# A minibinder on the molybdopterin synthase catalytic subunit

The surface this binder covered, on the catalytic subunit of a bacterial molybdopterin synthase, ran from an exposed patch of aromatic and methionine side chains, across a strand edge, to a hollow between sheet and helix bordered by lysines. Nobody measured binding here; every structure and effect described came from a structure prediction model.

Target sequence: MIRITDREIDPSAVLEQVGALSDGAQILFLGTVRNHNEGRSVDGLRYEAYPEMAISVLEEIVAEARERFGGPRVAVVHRIGALDIGDVAVAVAVSAPHRGEAFDAARYVMEELKQRLPVWKEERYVGGEREWVAGKEPQP

Starting binder, 68 residues: QNNSRRKRVFVAEKGKIRYAIAIEEKYFEGMKEYFRSLGFKVTEYTPEEAEKYGIYEEVRKQRDDLPY

At the start, the binder's first helix and second strand lay against target Tyr50, Met53 and Trp120. Its third helix and tail ran past target Lys114 and Lys121, and its terminal Tyr68 sat among target Tyr47, His78, Val90, Met110 and Leu113.

## Step 1: G30E and P67D

My guess, going by the prediction, was that G30E with P67D strengthened binding. In the first helix, Gly30 had only grazed target Tyr50; the glutamate hydrogen-bonded to it and lay against Met53 as well. In the tail, Asp67 replaced proline's packing on target Lys121 with a salt bridge and hydrogen-bonded to the Arg34 backbone, despite the like charge of Glu123 nearby. Binder Lys26 and Tyr27 also engaged target Glu60. Either mutation could have been responsible, and both were carried forward.

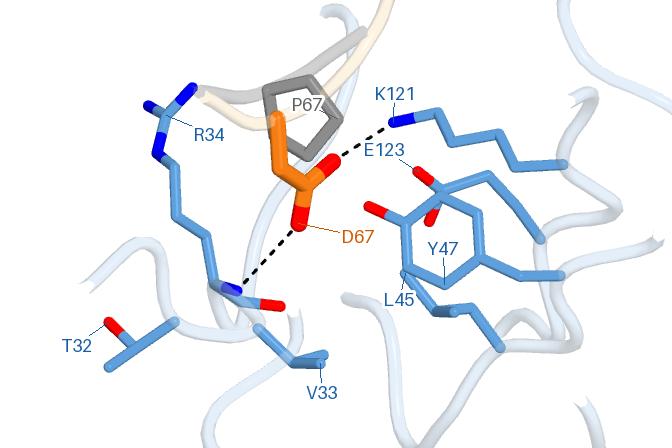
P67D near target Arg34, Lys121 and Glu123, with the old side chain gray, the new one orange and target residues blue. Only one of the repeated predictions is pictured each time, with dashes for its possible hydrogen bonds; a bond that most other predictions lack is treated as absent in the text.

## Step 2: E30R and R63E

Taken together, E30R and R63E appeared to disfavor binding in the model. Arg30 kept touching target Met53 but lost Tyr50. In the third helix, Arg63 had hydrogen-bonded to the backbone of target Lys114, Leu117 and Val119, whereas glutamate, whose side chain cannot donate to carbonyls, kept only a main-chain bond to Lys114.

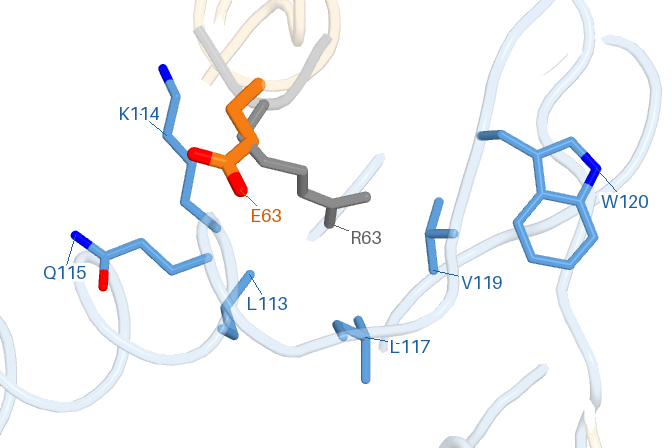
R63E beside target Lys114, Leu117 and Val119.

## Step 3: E24Y and E58K

Computationally, the binder carrying E24Y and E58K bound less favorably than the running best. Tyr24, on the second strand, removed a like-charge encounter with target Glu60, and Lys58, in the third helix, gained a salt bridge to target Glu123. Both looked helpful locally, but the pose shifted and binder Tyr68 lost its backbone bond to target Lys114.

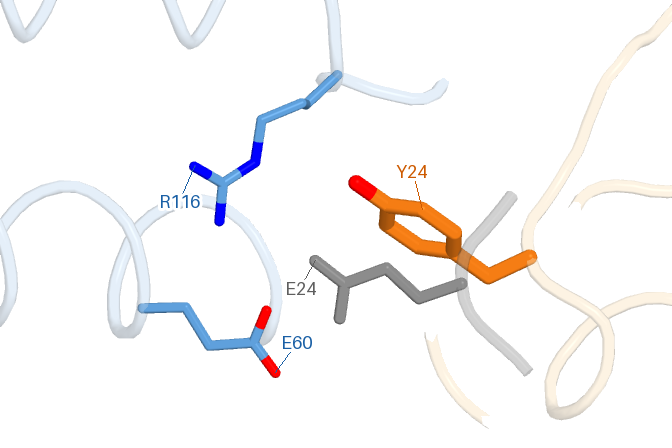
E24Y with target Glu60 and Arg116.

## Step 4: E24R and Y68F

Next came E24R with Y68F, which hurt predicted binding. The binder could no longer be placed reliably. Phenylalanine lacks the hydroxyl that presumably linked Tyr68 to target His78, a plausible cost, although Arg24 may have contributed.

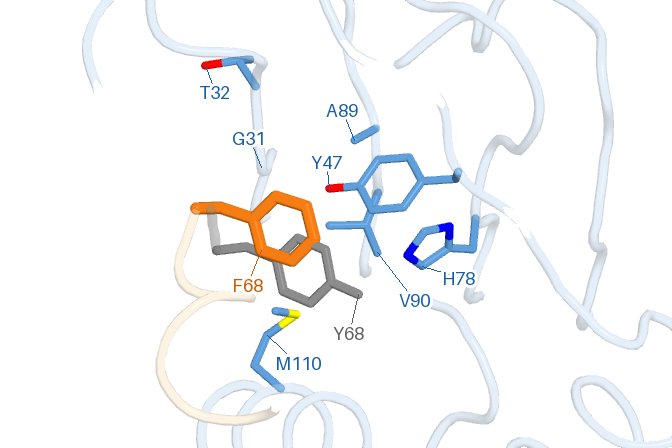
Y68F among target Tyr47, His78, Val90 and Met110.

## Step 5: Y27H and D64Q

My reading of the model was that Y27H with D64Q weakened binding. Binder Tyr27 had stretched across target Met53, Val57 and Glu60, hydrogen-bonding to the last; the shorter histidine reached only Met53. Position 64 just brushed target Lys114 before and after, so I suspected the lost tyrosine.

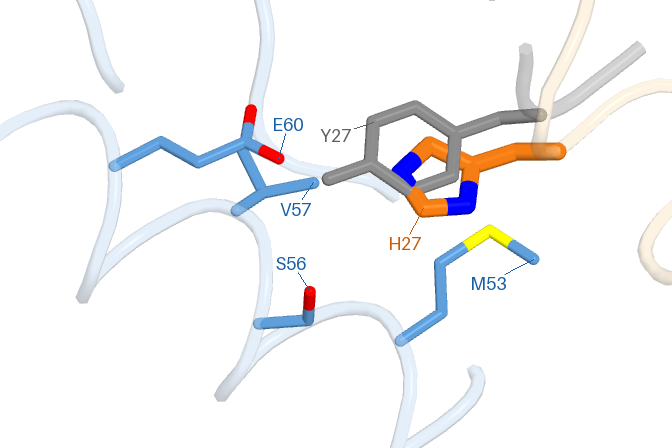
Y27H facing target Met53, Val57 and Glu60.

## Step 6: E58I and Y68T

As a pair, E58I and Y68T appeared to disfavor binding strongly, and the predicted placement became uncertain. Binder Glu58 had made no consistent contact. Threonine is much too short to fill the hollow occupied by Tyr68, which made it the likelier cause.

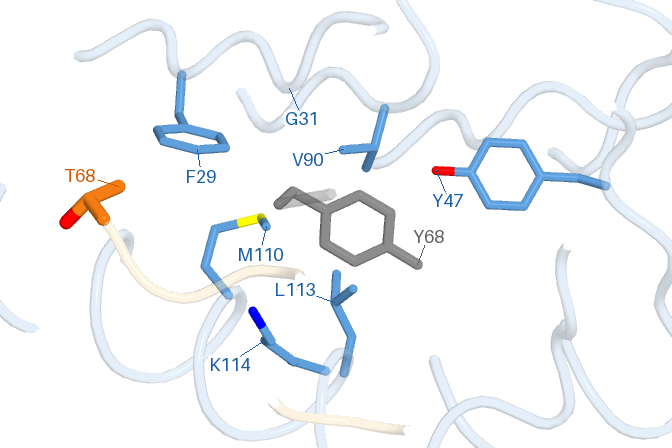
Y68T, overlaid on the earlier pose, with target Tyr47, Val90, Met110 and Leu113.

## Step 7: R63F and D64E

In the calculation, the binder with R63F and D64E bound less well than the running best. No dependable pose emerged. Binder Asp64 had been peripheral, while a phenyl ring at 63 could not replace arginine's hydrogen bonds to the target backbone.

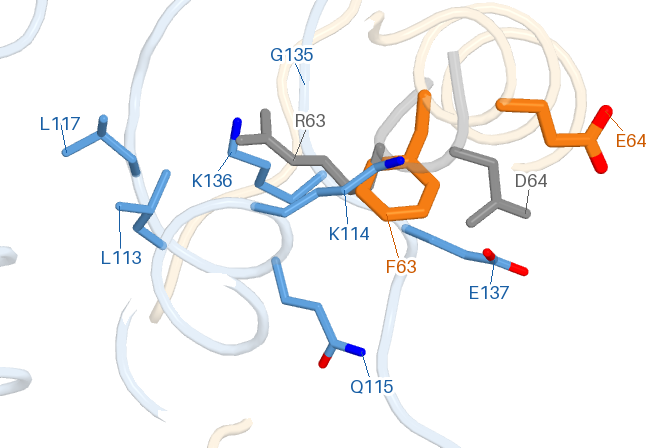
R63F and D64E near target Lys114, Gln115 and Leu117.

## Step 8: Q62V and Y68W

Consider Q62V with Y68W: the pair was predicted to hurt binding, and left the docking unresolved. Binder Gln62 had no regular partner on the target. Tryptophan kept an aromatic ring at 68, but its bulk and differently placed donor may have suited the hollow poorly.

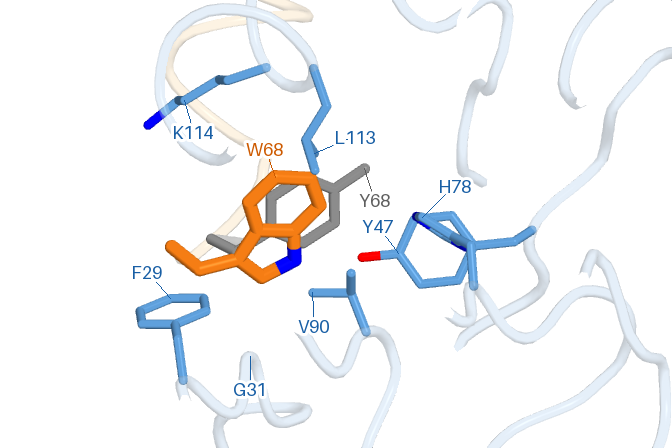
Y68W among target Phe29, Tyr47, His78 and Val90.

## Step 9: Y34N and Q62M

My expectation from the model was that Y34N with Q62M weakened binding. Binder Tyr34, in the first helix, had rested on target Tyr50 and hydrogen-bonded to the Ala49 backbone. Asparagine probably lacked the reach to do both, though the pose was too uncertain to check or to exclude an effect of Met62.

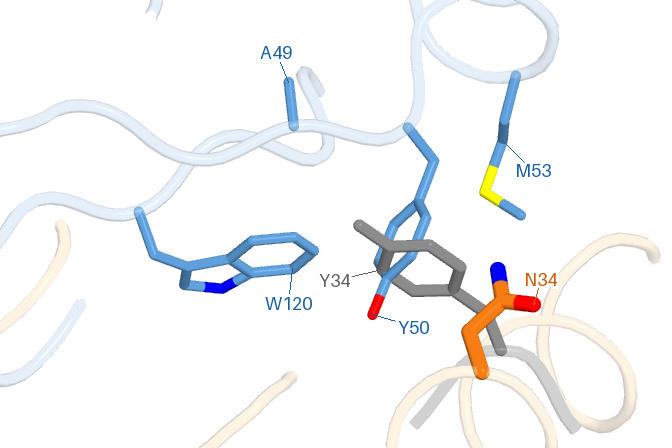
Y34N near target Ala49 and Tyr50.

## Step 10: R18Y and M31E

Taken jointly, R18Y and M31E appeared to disfavor computed binding. Binder Met31 had nestled among target Tyr50, Met53, Pro118 and Trp120; glutamate retained only Met53, and the pose moved. A carboxylate was probably unwelcome in so greasy a site. Tyr18, on the second strand, found target Trp132, but evidently did not compensate.

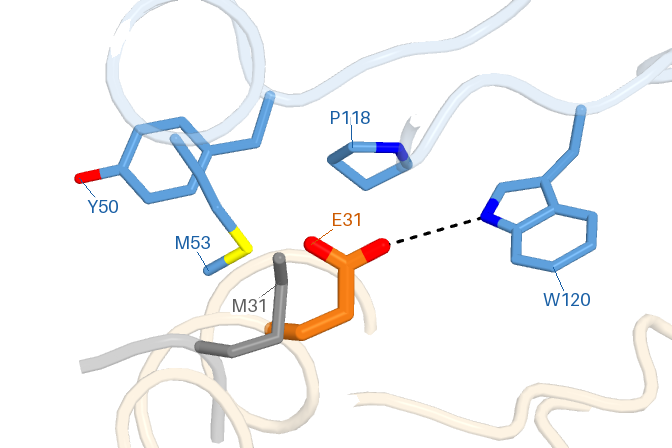
M31E with target Tyr50, Met53, Pro118 and Trp120.

## Step 11: R5Q and R63Y

Computationally, the binder carrying R5Q and R63Y compared unfavorably with the running best. It had no settled position. Arg5, in the opening loop, had only skimmed target Glu64, while tyrosine at 63 seemed a poor substitute for a flexible guanidinium that could reach several carbonyls.

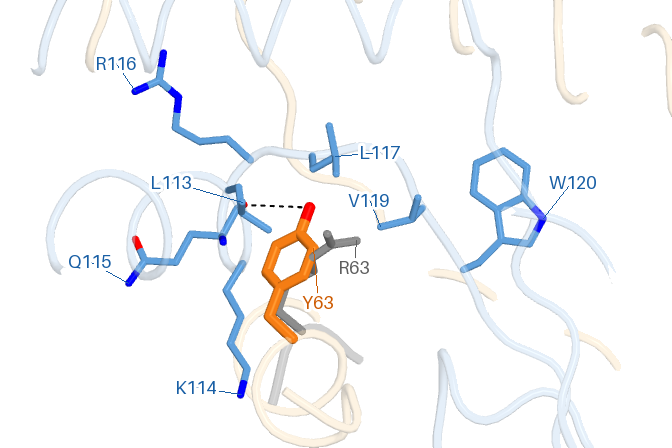
R63Y beside target Lys114, Leu117 and Val119.

## Step 12: Y27W and E30A

Turning to Y27W with E30A, these hurt modelled binding. Binder Trp27 lay against target Tyr50, Glu52 and Met53, leaving Val57 and Glu60, and Ala30 touched Tyr50 without a hydrogen bond. Binder Met31 also lost target Met53 and Pro118. The larger ring seemingly disturbed the helix's fit, though the alanine could share the blame.

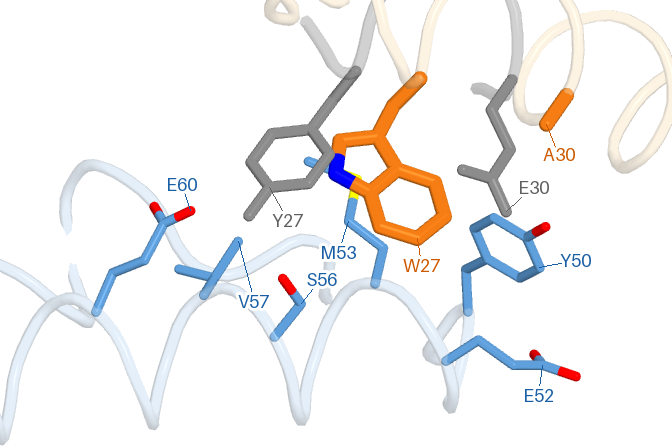
Y27W and E30A with target Tyr50, Glu52, Met53 and Glu60.

## Step 13: L66A

My guess from the prediction was that L66A weakened binding severely. The binder lost any reliable placement. Leu66's steady contact had been a main-chain hydrogen bond to target Lys114, which alanine could also make, so that did not explain the result. The leucine had lain against target Lys114 and Lys121 in the starting design, and perhaps its bulk braced the tail.

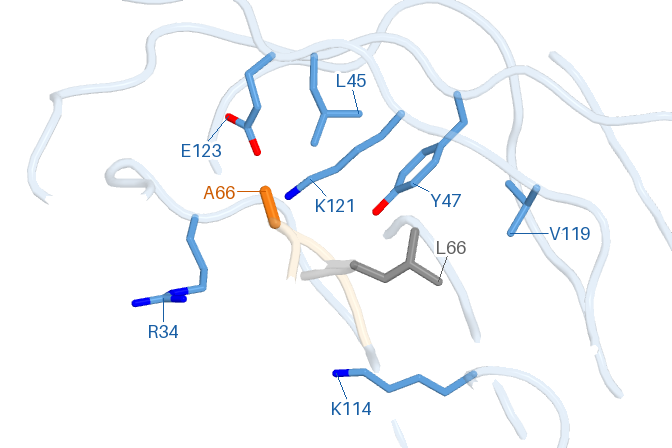
L66A, overlaid on the earlier pose, near target Tyr47, Lys114 and Lys121.

## Step 14: Y34I and R63N

Together, Y34I and R63N appeared to disfavor binding, and the model gave no trustworthy pose. Isoleucine could not supply binder Tyr34's side-chain hydrogen bond to target Ala49, and asparagine was probably too short to span Arg63's backbone partners.

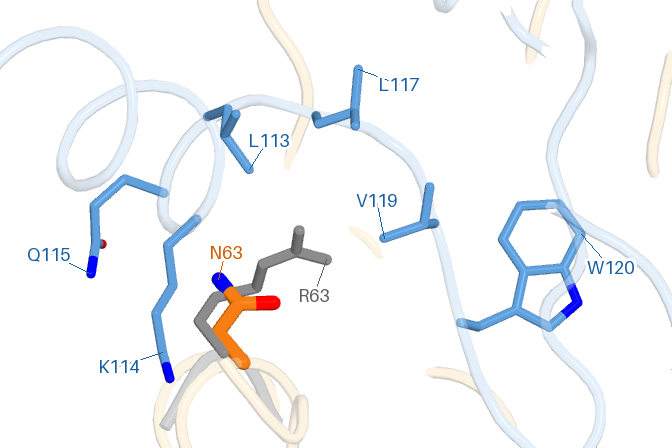
R63N beside target Lys114, Leu117 and Val119.

## Step 15: M31L

Computationally, the binder carrying M31L bound more favorably than the running best. Leucine kept target Tyr50, Met53 and Trp120 but dropped Pro118, so added contacts were not the explanation. A less flexible, helix-friendly hydrophobe may simply have sat better there. M31L was carried forward.

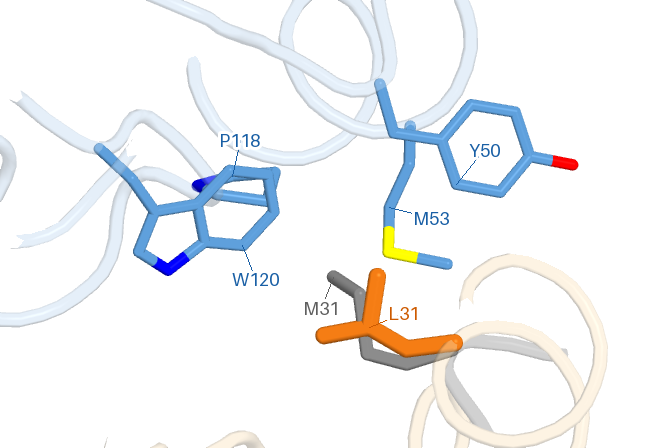
M31L with target Tyr50, Met53, Pro118 and Trp120.

## Step 16: D67E and Y68D

Now take D67E with Y68D, which hurt predicted binding. The pose shifted: binder Glu67 left target Lys121 for Lys114, near the like-charged Glu111, and Asp68 paired with target Arg34 instead of filling the hollow. The new salt bridges apparently could not make up for the buried ring.

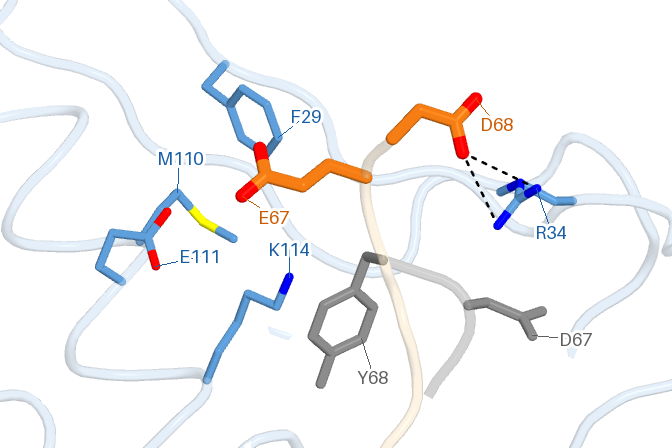
D67E and Y68D near target Arg34, Glu111 and Lys114, with the old binder overlaid on the new pose.

## Step 17: E29D

My reading of the prediction was that E29D left binding essentially unchanged. Neither acid at this first-helix position engaged the target consistently, and the running best kept Glu29.

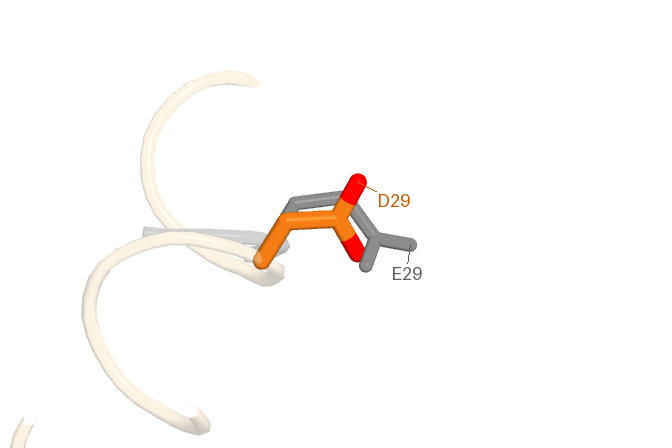
E29D, with no target residue near enough to draw.

## Step 18: K7M and F35M

Taken as a pair, K7M and F35M appeared to favor binding in the model. Position 7, on the first strand, remained marginal beside target Gln115, and Met35 leaned on target Trp120 as phenylalanine had. The pose shifted, bringing binder Ile23 onto target Met53 and Pro118, and Leu31 onto Pro118. Binder Arg63 gave up its bonds to the backbone of target Lys114, Leu117 and Val119, so these were not indispensable. Closer hydrophobic packing may have outweighed them, but neither mutation could be credited separately. Both were carried forward.

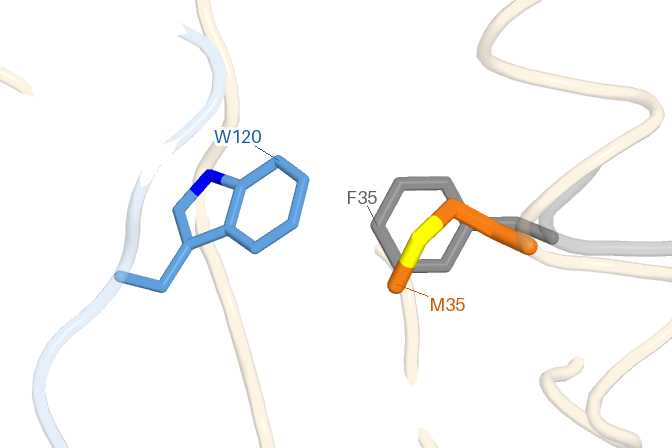
F35M against target Trp120.

## Step 19: L31A

In the calculation, the binder carrying L31A bound far less favorably than the running best. Alanine kept only target Met53, losing Tyr50, Pro118 and Trp120. As with glutamate, the site seemed to miss a sizeable hydrophobic side chain.

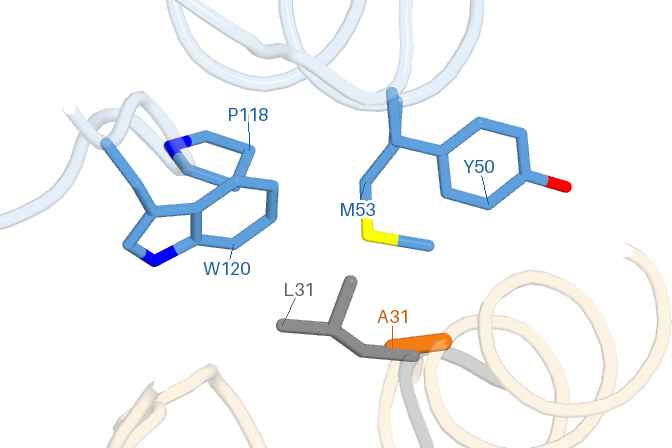
L31A with target Tyr50, Met53, Pro118 and Trp120.

## What this target wants from a binder

The best design came from step 18 and carried K7M, G30E, M31L, F35M and P67D. It was predicted to bind far better than the start, with a confidently modelled interface.

Final binder: QNNSRRMRVFVAEKGKIRYAIAIEEKYFEELKEYMRSLGFKVTEYTPEEAEKYGIYEEVRKQRDDLDY

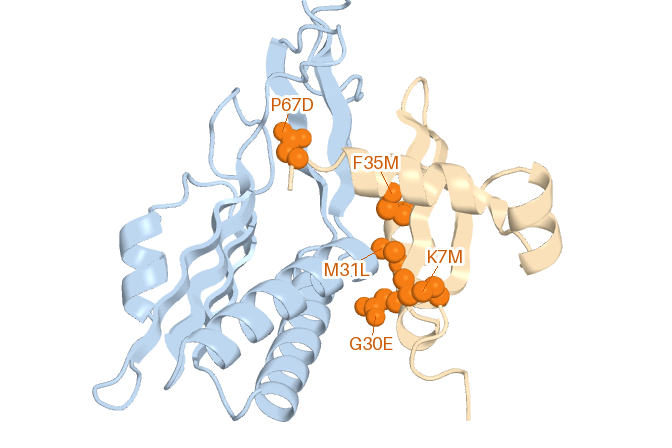
The final complex, target pale blue and binder pale orange, with side chains that differ from the start as orange spheres.

The predictions favored hydrophobic cover over target Tyr50, Met53, Pro118 and Trp120, with leucine at binder position 31, supported by Ile21, Ile23 and Met35. Around that core they favored side chains that both packed and hydrogen-bonded: binder Tyr27 to target Glu60, Glu30 to Tyr50, and Tyr34 to the Ala49 backbone.

In the tail, they favored leucine at 66, aspartate at 67 facing target Lys121, and tyrosine at 68, filling the hollow and bonding to target His78. Binder Arg63, which ended up bonded to target Gln115, also seemed worth keeping. Apart from positions 31 and 66, these preferences rested on paired mutations or modelled contacts.

The predictions argued against shrinking binder position 31 or 66, putting charge in the hydrophobic patch, replacing the terminal tyrosine even with another aromatic, and trading a well-filled site for new salt bridges.